Antibody variants against a YgiT-type zinc finger domain

The target is a YgiT-type zinc finger domain from the Terrabacteria group: MFQCQVCGSDRCHTEYVSEVFKINGKFHLVESIPATVCDCCGEETFSRETTERIRVMLHSQQQPVRSVSLDVFSFNEAV

The starting antibody Fv has heavy (HC) and light (LC) chains, each numbered sequentially: VH: QITLKESGPTLVKPTQTLTLTCTVSGFSLTDFSVHWIRQPPGKALEWLGVIARNDVKRYNAAFMSRLTITKDNSKNQVVLTMNNMDPVDTATYYCARKEKGQHALGYWGQGTLVTVSS VL: DIQMTQSPSSLSASVGDRVTITCKASQDIDEYLAWYQQKPGKAPKLLIYDADFRATGVPDRFSGSGYGTDFTFTISSLQPEDIATYFCQQTDITPFTFGQGTKLEIK

Predicted starting complex, target first:
């Protein structure tokens, strides 16, 4: 039974969210994470199962579905 | 980079009102709740209150009669106001961000010491 | 309000020792307990959330366990940089109360 930790509401819905995780200095994007969202205050939480799945995914040799490159800029150092 | 920084007066006289501002960077206040916590010198942390993403507020009942938390999403500021300060309110005051999916406070400001004395 | 009773209040141990700190809630809080490390003059640093998950960048020697009212925090092999005060916090329902802390020293 859901009870919001902040406002005590028992009403929630599911949203699918993307979050970036930094592991050993590298960024990882995880998409479509099922989050429980409080209808009253908007607090987002992950179930214990969801949290464990993310942990296993990011610390395993599981292949990402794709990779992206990041451009790195230095403020004022290219002058 | 995610940062929170508390600012405001470091010395307040008894009965005066304390106003502290938490300025955040690297995230939006529409996405995360912000909590206020204090720590009297040499003592345990005390949770004061929270302002949620959509401005819902909750206060520790011990402080509720004199505590107000507000925010301005466009200025990245969360404001703590505490009336009728007393020397026992001397503490380091922190703002902290609750993490999505983690039932815990993952990012804290460095804190600001507020001394209440005549 | 949920009271958090932490023990011991202070602890002295040698480098390499296994260190155990306990936290007891005055009512059932499921897994919603966090552990923080605080060094003098610094803000707390989150180590463990939801009883047994390590926060990002936290070394494997730190672990947590428990459910309901009784929770344990363990440092499997104490390192010199682990000198700090450690706090539990219940995160089940407001006010999100903290334990009184355990001061850890190296002998």
């Amino acid at each position: 039974m859901f009870q919001c930790q902040v406002c005590g509401s028992d009403r929630c819905h599911t949203e699918y969210v993307s979050e970036v995780f930094k592991i050993n200095g590298k960024f990882h994007l995880v998409e479509s994470i099922p989050a429980t969202v409080c209808d009253c205050c908007g607090e987002e939480t992950f179930s214990r199962e969801t949290t464990e799945r993310i942990r296993v995914m990011l610390h395993s040799q599981q292949q990402p579905v794709r990779s992206v490159s990041l451009d790195v800029f230095s403020f004022n150092e290219a002058v | 980079q995610i940062t929170l920084k508390e600012s405001g007066p470091t010395l307040v006289k008894p009965t005066q009102t304390l106003t502290l501002t938490c300025t955040v960077s690297g995230f939006s206040l529409t996405d995360f709740s912000v909590h206020w916590i204090r720590q009297p010198p040499g003592k345990a942390l005390e949770w004061l209150g929270v302002i949620a993403r959509n401005d819902v507020k909750r206060y520790n009942a011990a402080f509720m009669s004199r505590l107000t938390i507000t925010k301005d999403n466009s200025k990245n500021q969360v404001v703590l106001t505490m009336n009728n300060m007393d020397p026992v309110d001397t503490a380091t005051y922190y703002c902290a961000r609750k993490e999505k999916g983690q039932h815990a406070l993952g990012y804290w400001g460095q804190g600001t010491l507020v001394t209440v004395s005549s | 309000d949920i009271q958090m009773t932490q023990s011991p209040s202070s602890l002295s141990a040698s480098v390499g020792d296994r260190v155990t700190i306990t936290c007891k809630a005055s009512q059932d809080i499921d897994e919603y307990l966090a552990w923080y490390q605080q060094k003098p003059g610094k803000a707390p640093k989150l180590l463990i959330y939801d009883a047994d998950f390590r926060a990002t960048g936290v070394p494997d020697r730190f672990s947590g366990s428990g459910y309901g009212t009784d929770f344990t925090f363990t440092i499997s092999s104490l390192q010199p940089e682990d000198i700090a005060t450690y706090f539990c916090q219940q995160t089940d329902i407001t006010p999100f109360t903290f334990g009184q802390g355990t001061k850890l020293e190296i002998k």

However plausible they seem, all the structures and binding effects described here are computed predictions, not measurements.

We begin with LC Asp50, whose backbone hydrogen-bonds to target Arg48. Is binding gained or reduced with LC D50E?

Prediction: Gained. LC Glu50 forms a salt bridge with that arginine, probably because the extra methylene brings its negative charge within reach. This mutant becomes the working design, the best so far, on which new swaps are made and judged.

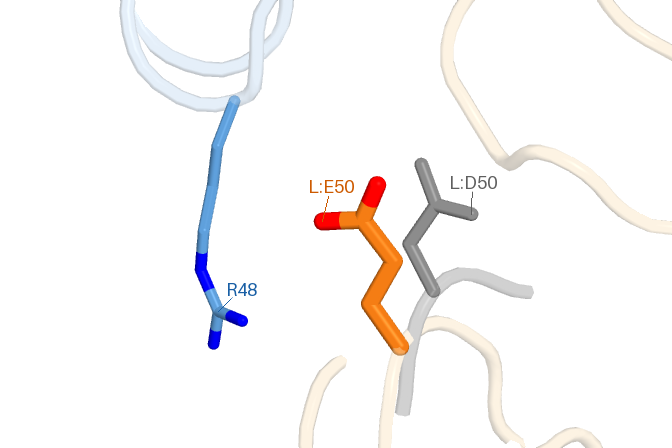
LC D50E beside target Arg48, with the old side chain in gray, the new one in orange and the target in blue. These views use one predicted model apiece and draw its polar contacts as dashes; the text counts only contacts that most of the models share.

In CDR-H3, HC Lys98 pairs with target Glu43 and hydrogen-bonds to target Gln5, against which LC Phe96 also rests. Does combining HC K98Y with LC F96N improve binding, or is it a liability?

Prediction: It's a severe liability. The mutant cannot be placed reliably on the target, so its contacts are unknown. Losing a charge pair and an aromatic surface together may undermine the site, but neither swap can be blamed alone.

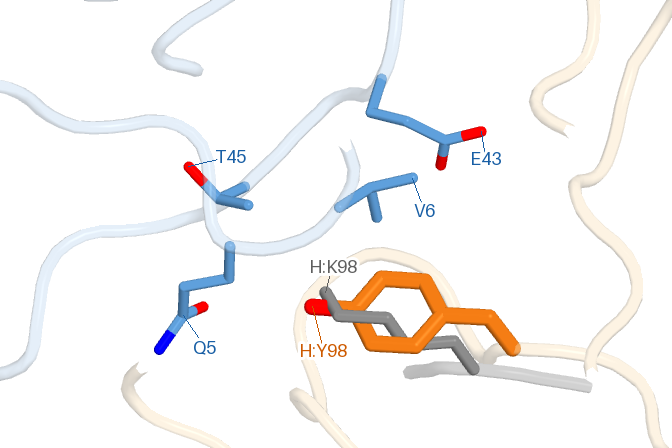
HC K98Y with target Gln5, Val6, Glu43 and Thr45.

HC Asn54, in CDR-H2, hydrogen-bonds to the target backbone at Cys40 and Cys41, while the backbone of HC Gly101 bonds to target Thr51. How's binding affected by HC N54R with HC G101Y?

Prediction: Negatively. The arginine reaches the backbone of target Asp39 and the tyrosine lies against target Phe46, but HC Lys98 loses target Gln5, and HC His103 loses its bond to the Phe46 backbone. A bulky ring replacing glycine may disturb CDR-H3, although the two effects are mixed here.

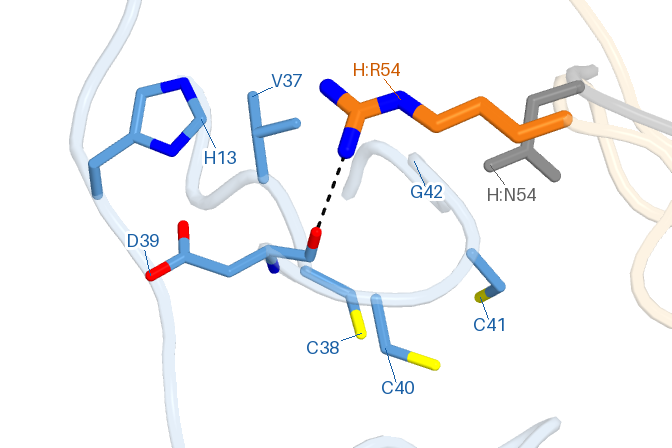
HC N54R with target His13 and the stretch from Val37 to Gly42.

Now take HC Asn54 alone, with its bonds to the target's cysteine loop. Can you say whether, after HC N54F, the antibody attaches better than before?

Prediction: No, about as before. The ring covers target Cys41 and Gly42, and the two backbones share a hydrogen bond at Cys41. Packing seems to make up for the lost bond to target Cys40. The working design is unchanged.

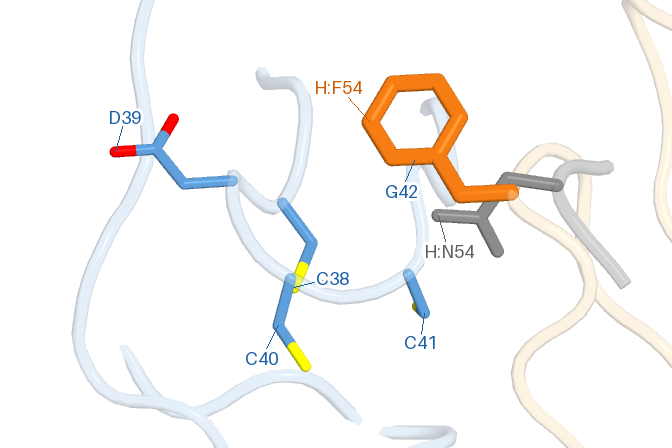
HC N54F with the target stretch from Cys38 to Gly42.

Suppose that swap at the cysteine loop is joined by one at HC Glu99, a CDR-H3 residue with no lasting target contact. Is binding gained or reduced with HC N54F plus HC E99L?

Prediction: Gained. The phenylalanine sits as before and the leucine finds no steady partner, while HC Ala52 and Val56 pick up target Glu43 and Cys40, respectively. Since N54F alone is neutral, E99L appears to matter, by itself or in combination. Removing a negative charge near an acidic target surface may help, as may a change in loop shape. Both swaps enter the working design.

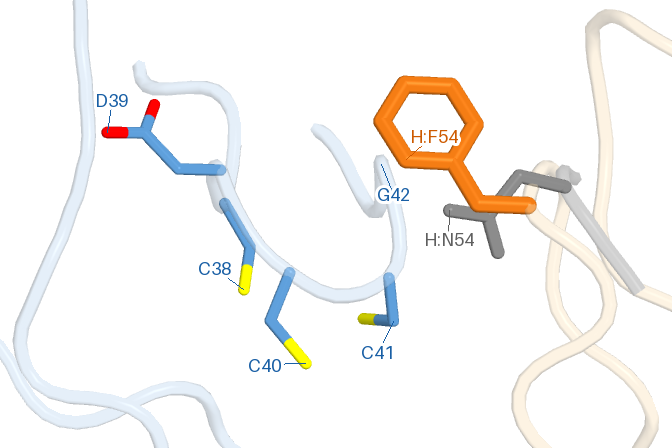
HC N54F near target Cys40, Cys41 and Gly42.

LC Phe53, in CDR-L2, lies across the target helix at Arg48, Thr51, Glu52 and Arg55. Does LC F53Y improve binding, or is it a liability?

Prediction: Neither; it's neutral. Tyrosine hydrogen-bonds to target Glu52 but gives up packing there and at Arg48, apparently an even trade. Phenylalanine stays.

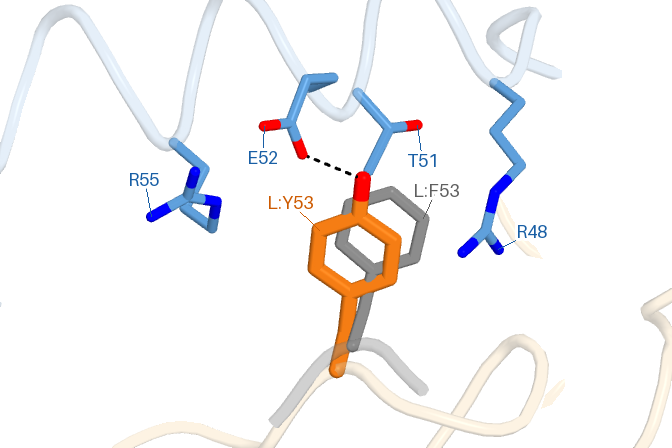
LC F53Y with target Arg48, Thr51, Glu52 and Arg55.

HC Lys100 stretches over target Val17, Glu19 and Phe46 and forms a salt bridge with target Glu44. Next door, HC Gly101 bonds backbone to backbone with Phe46. How's binding affected by HC K100L with HC G101L?

Prediction: Negatively. HC Leu100 touches target Glu19, and HC Leu101 meets target Phe21 and Phe46. The lysine's salt bridge and the glycine's hydrogen bond are gone, and the new hydrophobic contact seems too little to repay them.

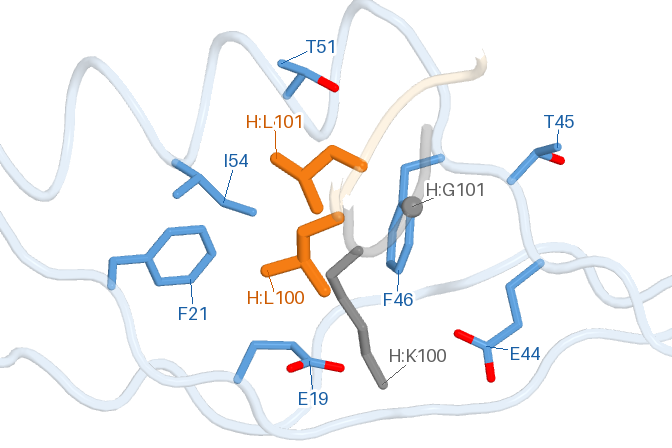
HC K100L and G101L with target Glu19, Phe21, Glu44 and Phe46.

Back in CDR-H2, HC Arg58 leans on target Val6 and Cys7 and hydrogen-bonds to the latter's backbone. Would you say that after HC R58V the antibody attaches better?

Prediction: No, about as before. Valine keeps only the contact with target Val6, which suggests that the arginine's hold on Cys7 adds little. The swap is not carried forward.

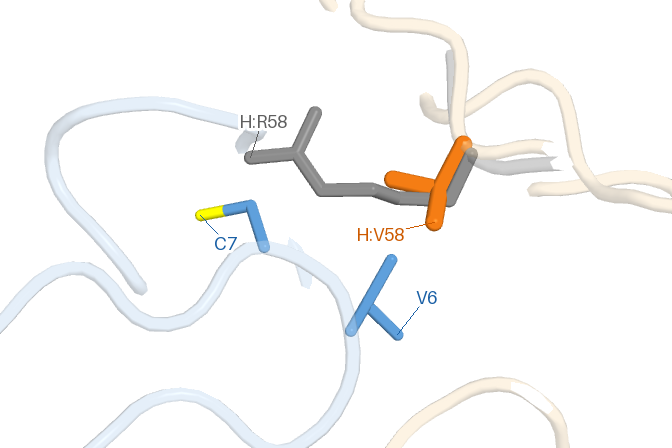
HC R58V with target Val6 and Cys7.

The working design has HC Phe54 over target Cys41 and Gly42. Is binding gained or reduced with HC F54R?

Prediction: Neither; it's unchanged. Arginine preserves those contacts and adds a bond to the backbone of target Asp39, while LC Glu50 loses its salt bridge. Phenylalanine stays, but this tolerance points to G101Y as the likelier burden in the earlier N54R pair, albeit in a different background.

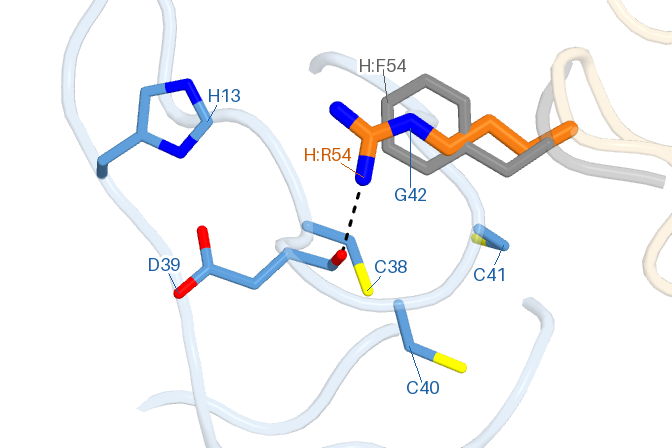
HC F54R with target His13, Asp39, Cys41 and Gly42.

LC Thr56, in CDR-L2, only grazes target Lys22 and Ile23. Does LC T56S improve binding, or is it a liability?

Prediction: Neither; it's neutral. Serine hydrogen-bonds to the backbone of target Lys22, but at the rim such a bond may be worth little more than one to water. Threonine remains.

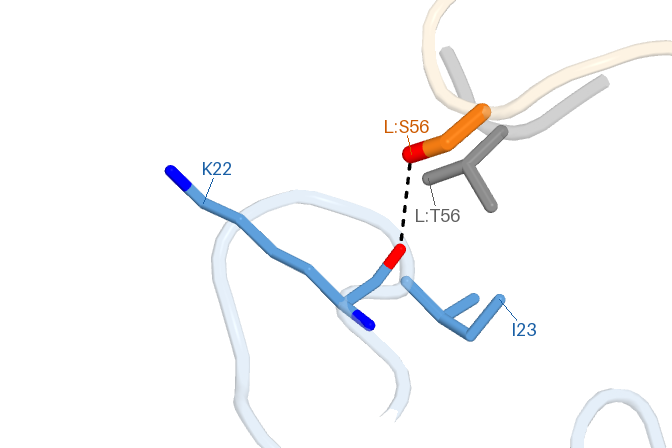
LC T56S with target Lys22 and Ile23.

Return to HC Arg58, lying along target Val6 and Cys7 and bonded to the Cys7 backbone. How's binding affected by HC R58K?

Prediction: It isn't, really. Lysine touches both residues without making the hydrogen bond. As with valine, that bond looks dispensable, and the working design stays as it is.

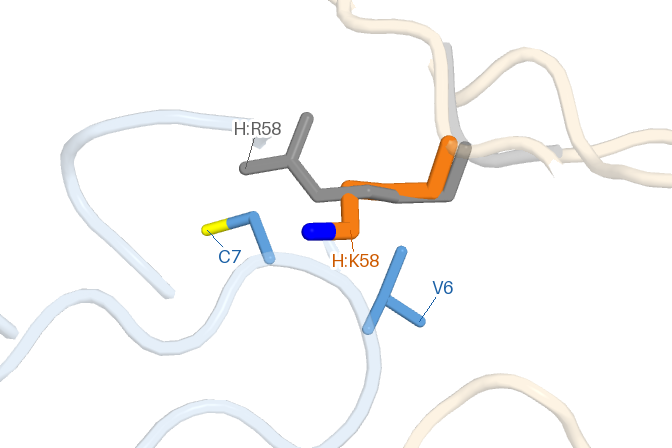
HC R58K with target Val6 and Cys7.

HC His103, in CDR-H3, hydrogen-bonds to target Gln5 and nestles against target Gln5, Glu43 and Thr45. Can you tell whether the antibody attaches better after HC H103R?

Prediction: Yes, it attaches better. Arginine retains only the packing against target Gln5, so its own contacts do not explain the gain. However, HC Lys98 recovers its salt bridge with target Glu43, and extra positive charge may suit this acidic neighbourhood. The swap joins the working design.

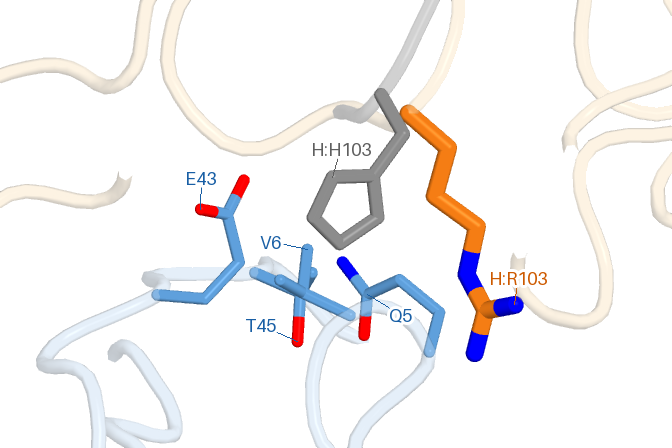
HC H103R with target Gln5, Val6, Glu43 and Thr45.

In CDR-L3, LC Ile93 just brushes target Gln3 and Gln5. Is binding gained or reduced with LC I93N?

Prediction: Neither; it's unchanged. Asparagine makes only faint contact with target Gln5, and LC Thr94 loses a bond to the backbone of target Val6 at no evident cost. The position seems peripheral, and isoleucine stays.

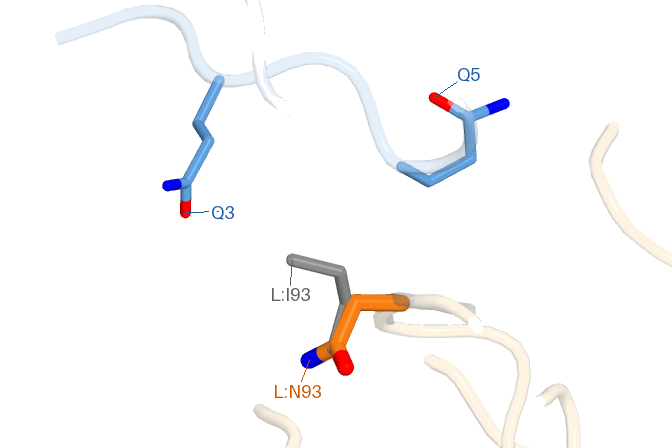
LC I93N with target Gln3 and Gln5.

HC Arg53, in CDR-H2, hydrogen-bonds to the target backbone at Cys41 and Gly42. Does HC R53W improve binding, or is it a liability?

Prediction: It's a liability. Tryptophan rests on both residues but loses the bond to Gly42. HC Phe54 also loses its backbone bond to target Cys41, and HC Lys98 its salt bridge with target Glu43. The broad, uncharged ring probably unsettles this polar network.

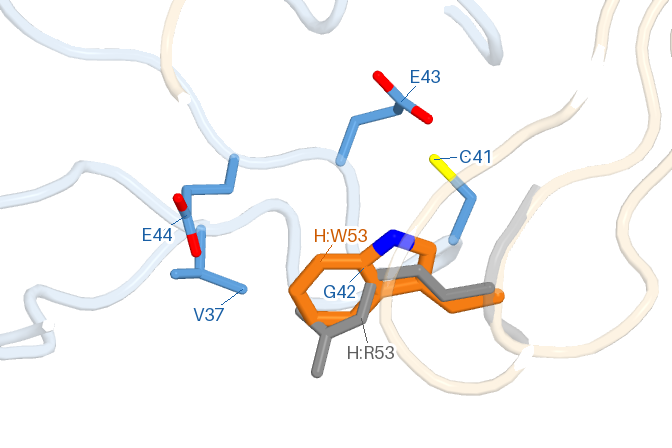
HC R53W with target Val37, Cys41, Gly42, Glu43 and Glu44.

Consider LC Ile93 again, with its light touch on target Gln3 and Gln5. Would you expect the antibody to attach better after LC I93L?

Prediction: No, about as before. Leucine merely skims target Gln5, so side-chain branching probably counts for little here. The swap is not kept.

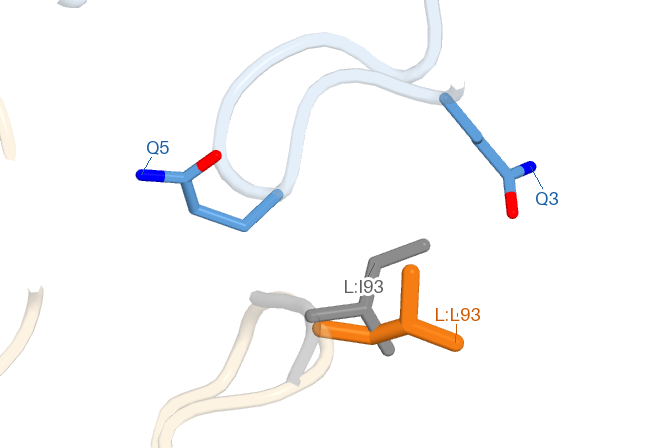
LC I93L with target Gln3 and Gln5.

HC Phe54 still covers target Cys41 and Gly42, its backbone bonded to that of Cys41. Is binding gained or reduced with HC F54Y?

Prediction: Neither; it's unchanged. Tyrosine extends the packing to target Cys40 and keeps the backbone bond. That bond needs no particular side chain, which may explain the tolerance here. Phenylalanine remains.

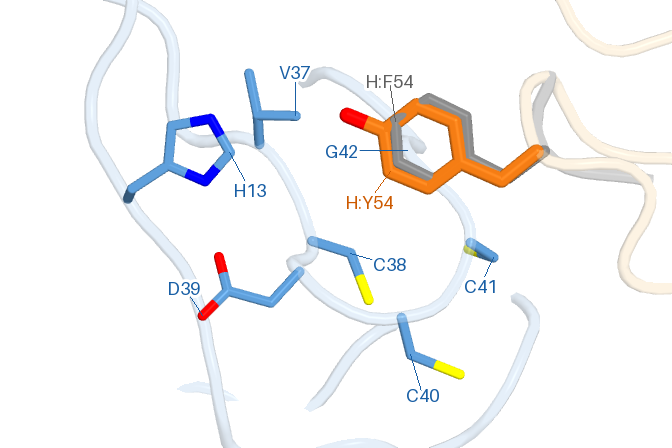
HC F54Y with target His13, Cys40, Cys41 and Gly42.

HC Lys100 pairs with target Glu44 while lying over target Val17, Glu19 and Phe46, and HC Gly101 bonds to the Phe46 backbone. Does HC K100N with HC G101L improve binding, or is it a liability?

Prediction: It's a liability. Leucine keeps the backbone bond and lies along target Glu44, Thr45 and Phe46, but asparagine scarcely reaches the target. Losing lysine's length and charge is a plausible cause, even though HC Arg53 now pairs with Glu44. Replacing the flexible glycine may also carry a cost.

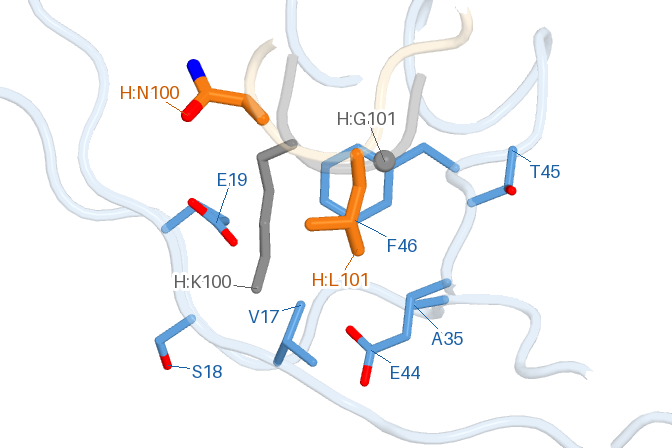
HC K100N and G101L with target Val17, Glu19, Glu44, Thr45 and Phe46.

The best design overall carries LC D50E with HC N54F, E99L and H103R. It is predicted to bind far better than the start, with a confidently modelled interface.

Its sequence is: VH: QITLKESGPTLVKPTQTLTLTCTVSGFSLTDFSVHWIRQPPGKALEWLGVIARFDVKRYNAAFMSRLTITKDNSKNQVVLTMNNMDPVDTATYYCARKLKGQRALGYWGQGTLVTVSS VL: DIQMTQSPSSLSASVGDRVTITCKASQDIDEYLAWYQQKPGKAPKLLIYEADFRATGVPDRFSGSGYGTDFTFTISSLQPEDIATYFCQQTDITPFTFGQGTKLEIK

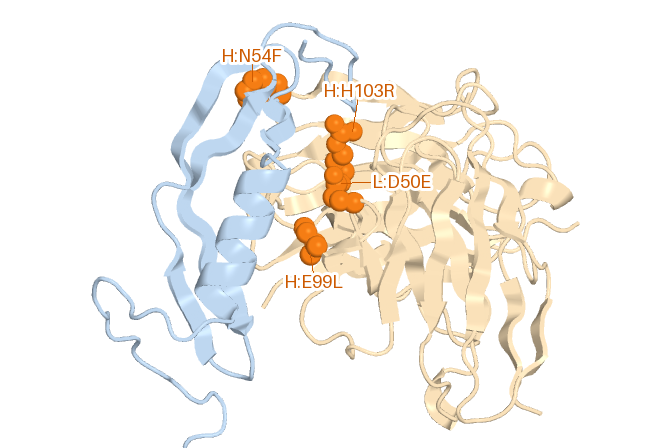
The whole final complex, with the target in pale blue, the antibody in pale orange and the side chains that differ from the start as orange spheres.

So what does this target want from a binder? Around its Glu43 and Glu44, the predictions favor long, positively charged side chains in CDR-H3: lysines at HC 98 and 100 for the salt bridges, and arginine at HC 103 beside target Gln5. They also favor leucine over glutamate at HC 99, at least alongside HC Phe54. Glycine is the safest choice at HC 101, although it is only ever replaced together with another residue.

At the target's Cys41 and Gly42, the predictions favor hydrogen bonds to the backbone, with arginine at HC 53. At its helix, they prefer glutamate to aspartate at LC 50, though that residue's salt bridge comes and goes; in the final model it is LC Asp52 that pairs with target Arg48. Either phenylalanine or tyrosine serves at LC 53, while LC Phe96 covers target Gln5 and Val6. HC 54, HC 58, LC 56 and LC 93 accept the single swaps tried with little predicted change.

The predictions argue against tryptophan at HC 53, against bulk at HC 101 combined with loss of the neighbouring lysine, and most strongly against giving up HC Lys98 and LC Phe96 together.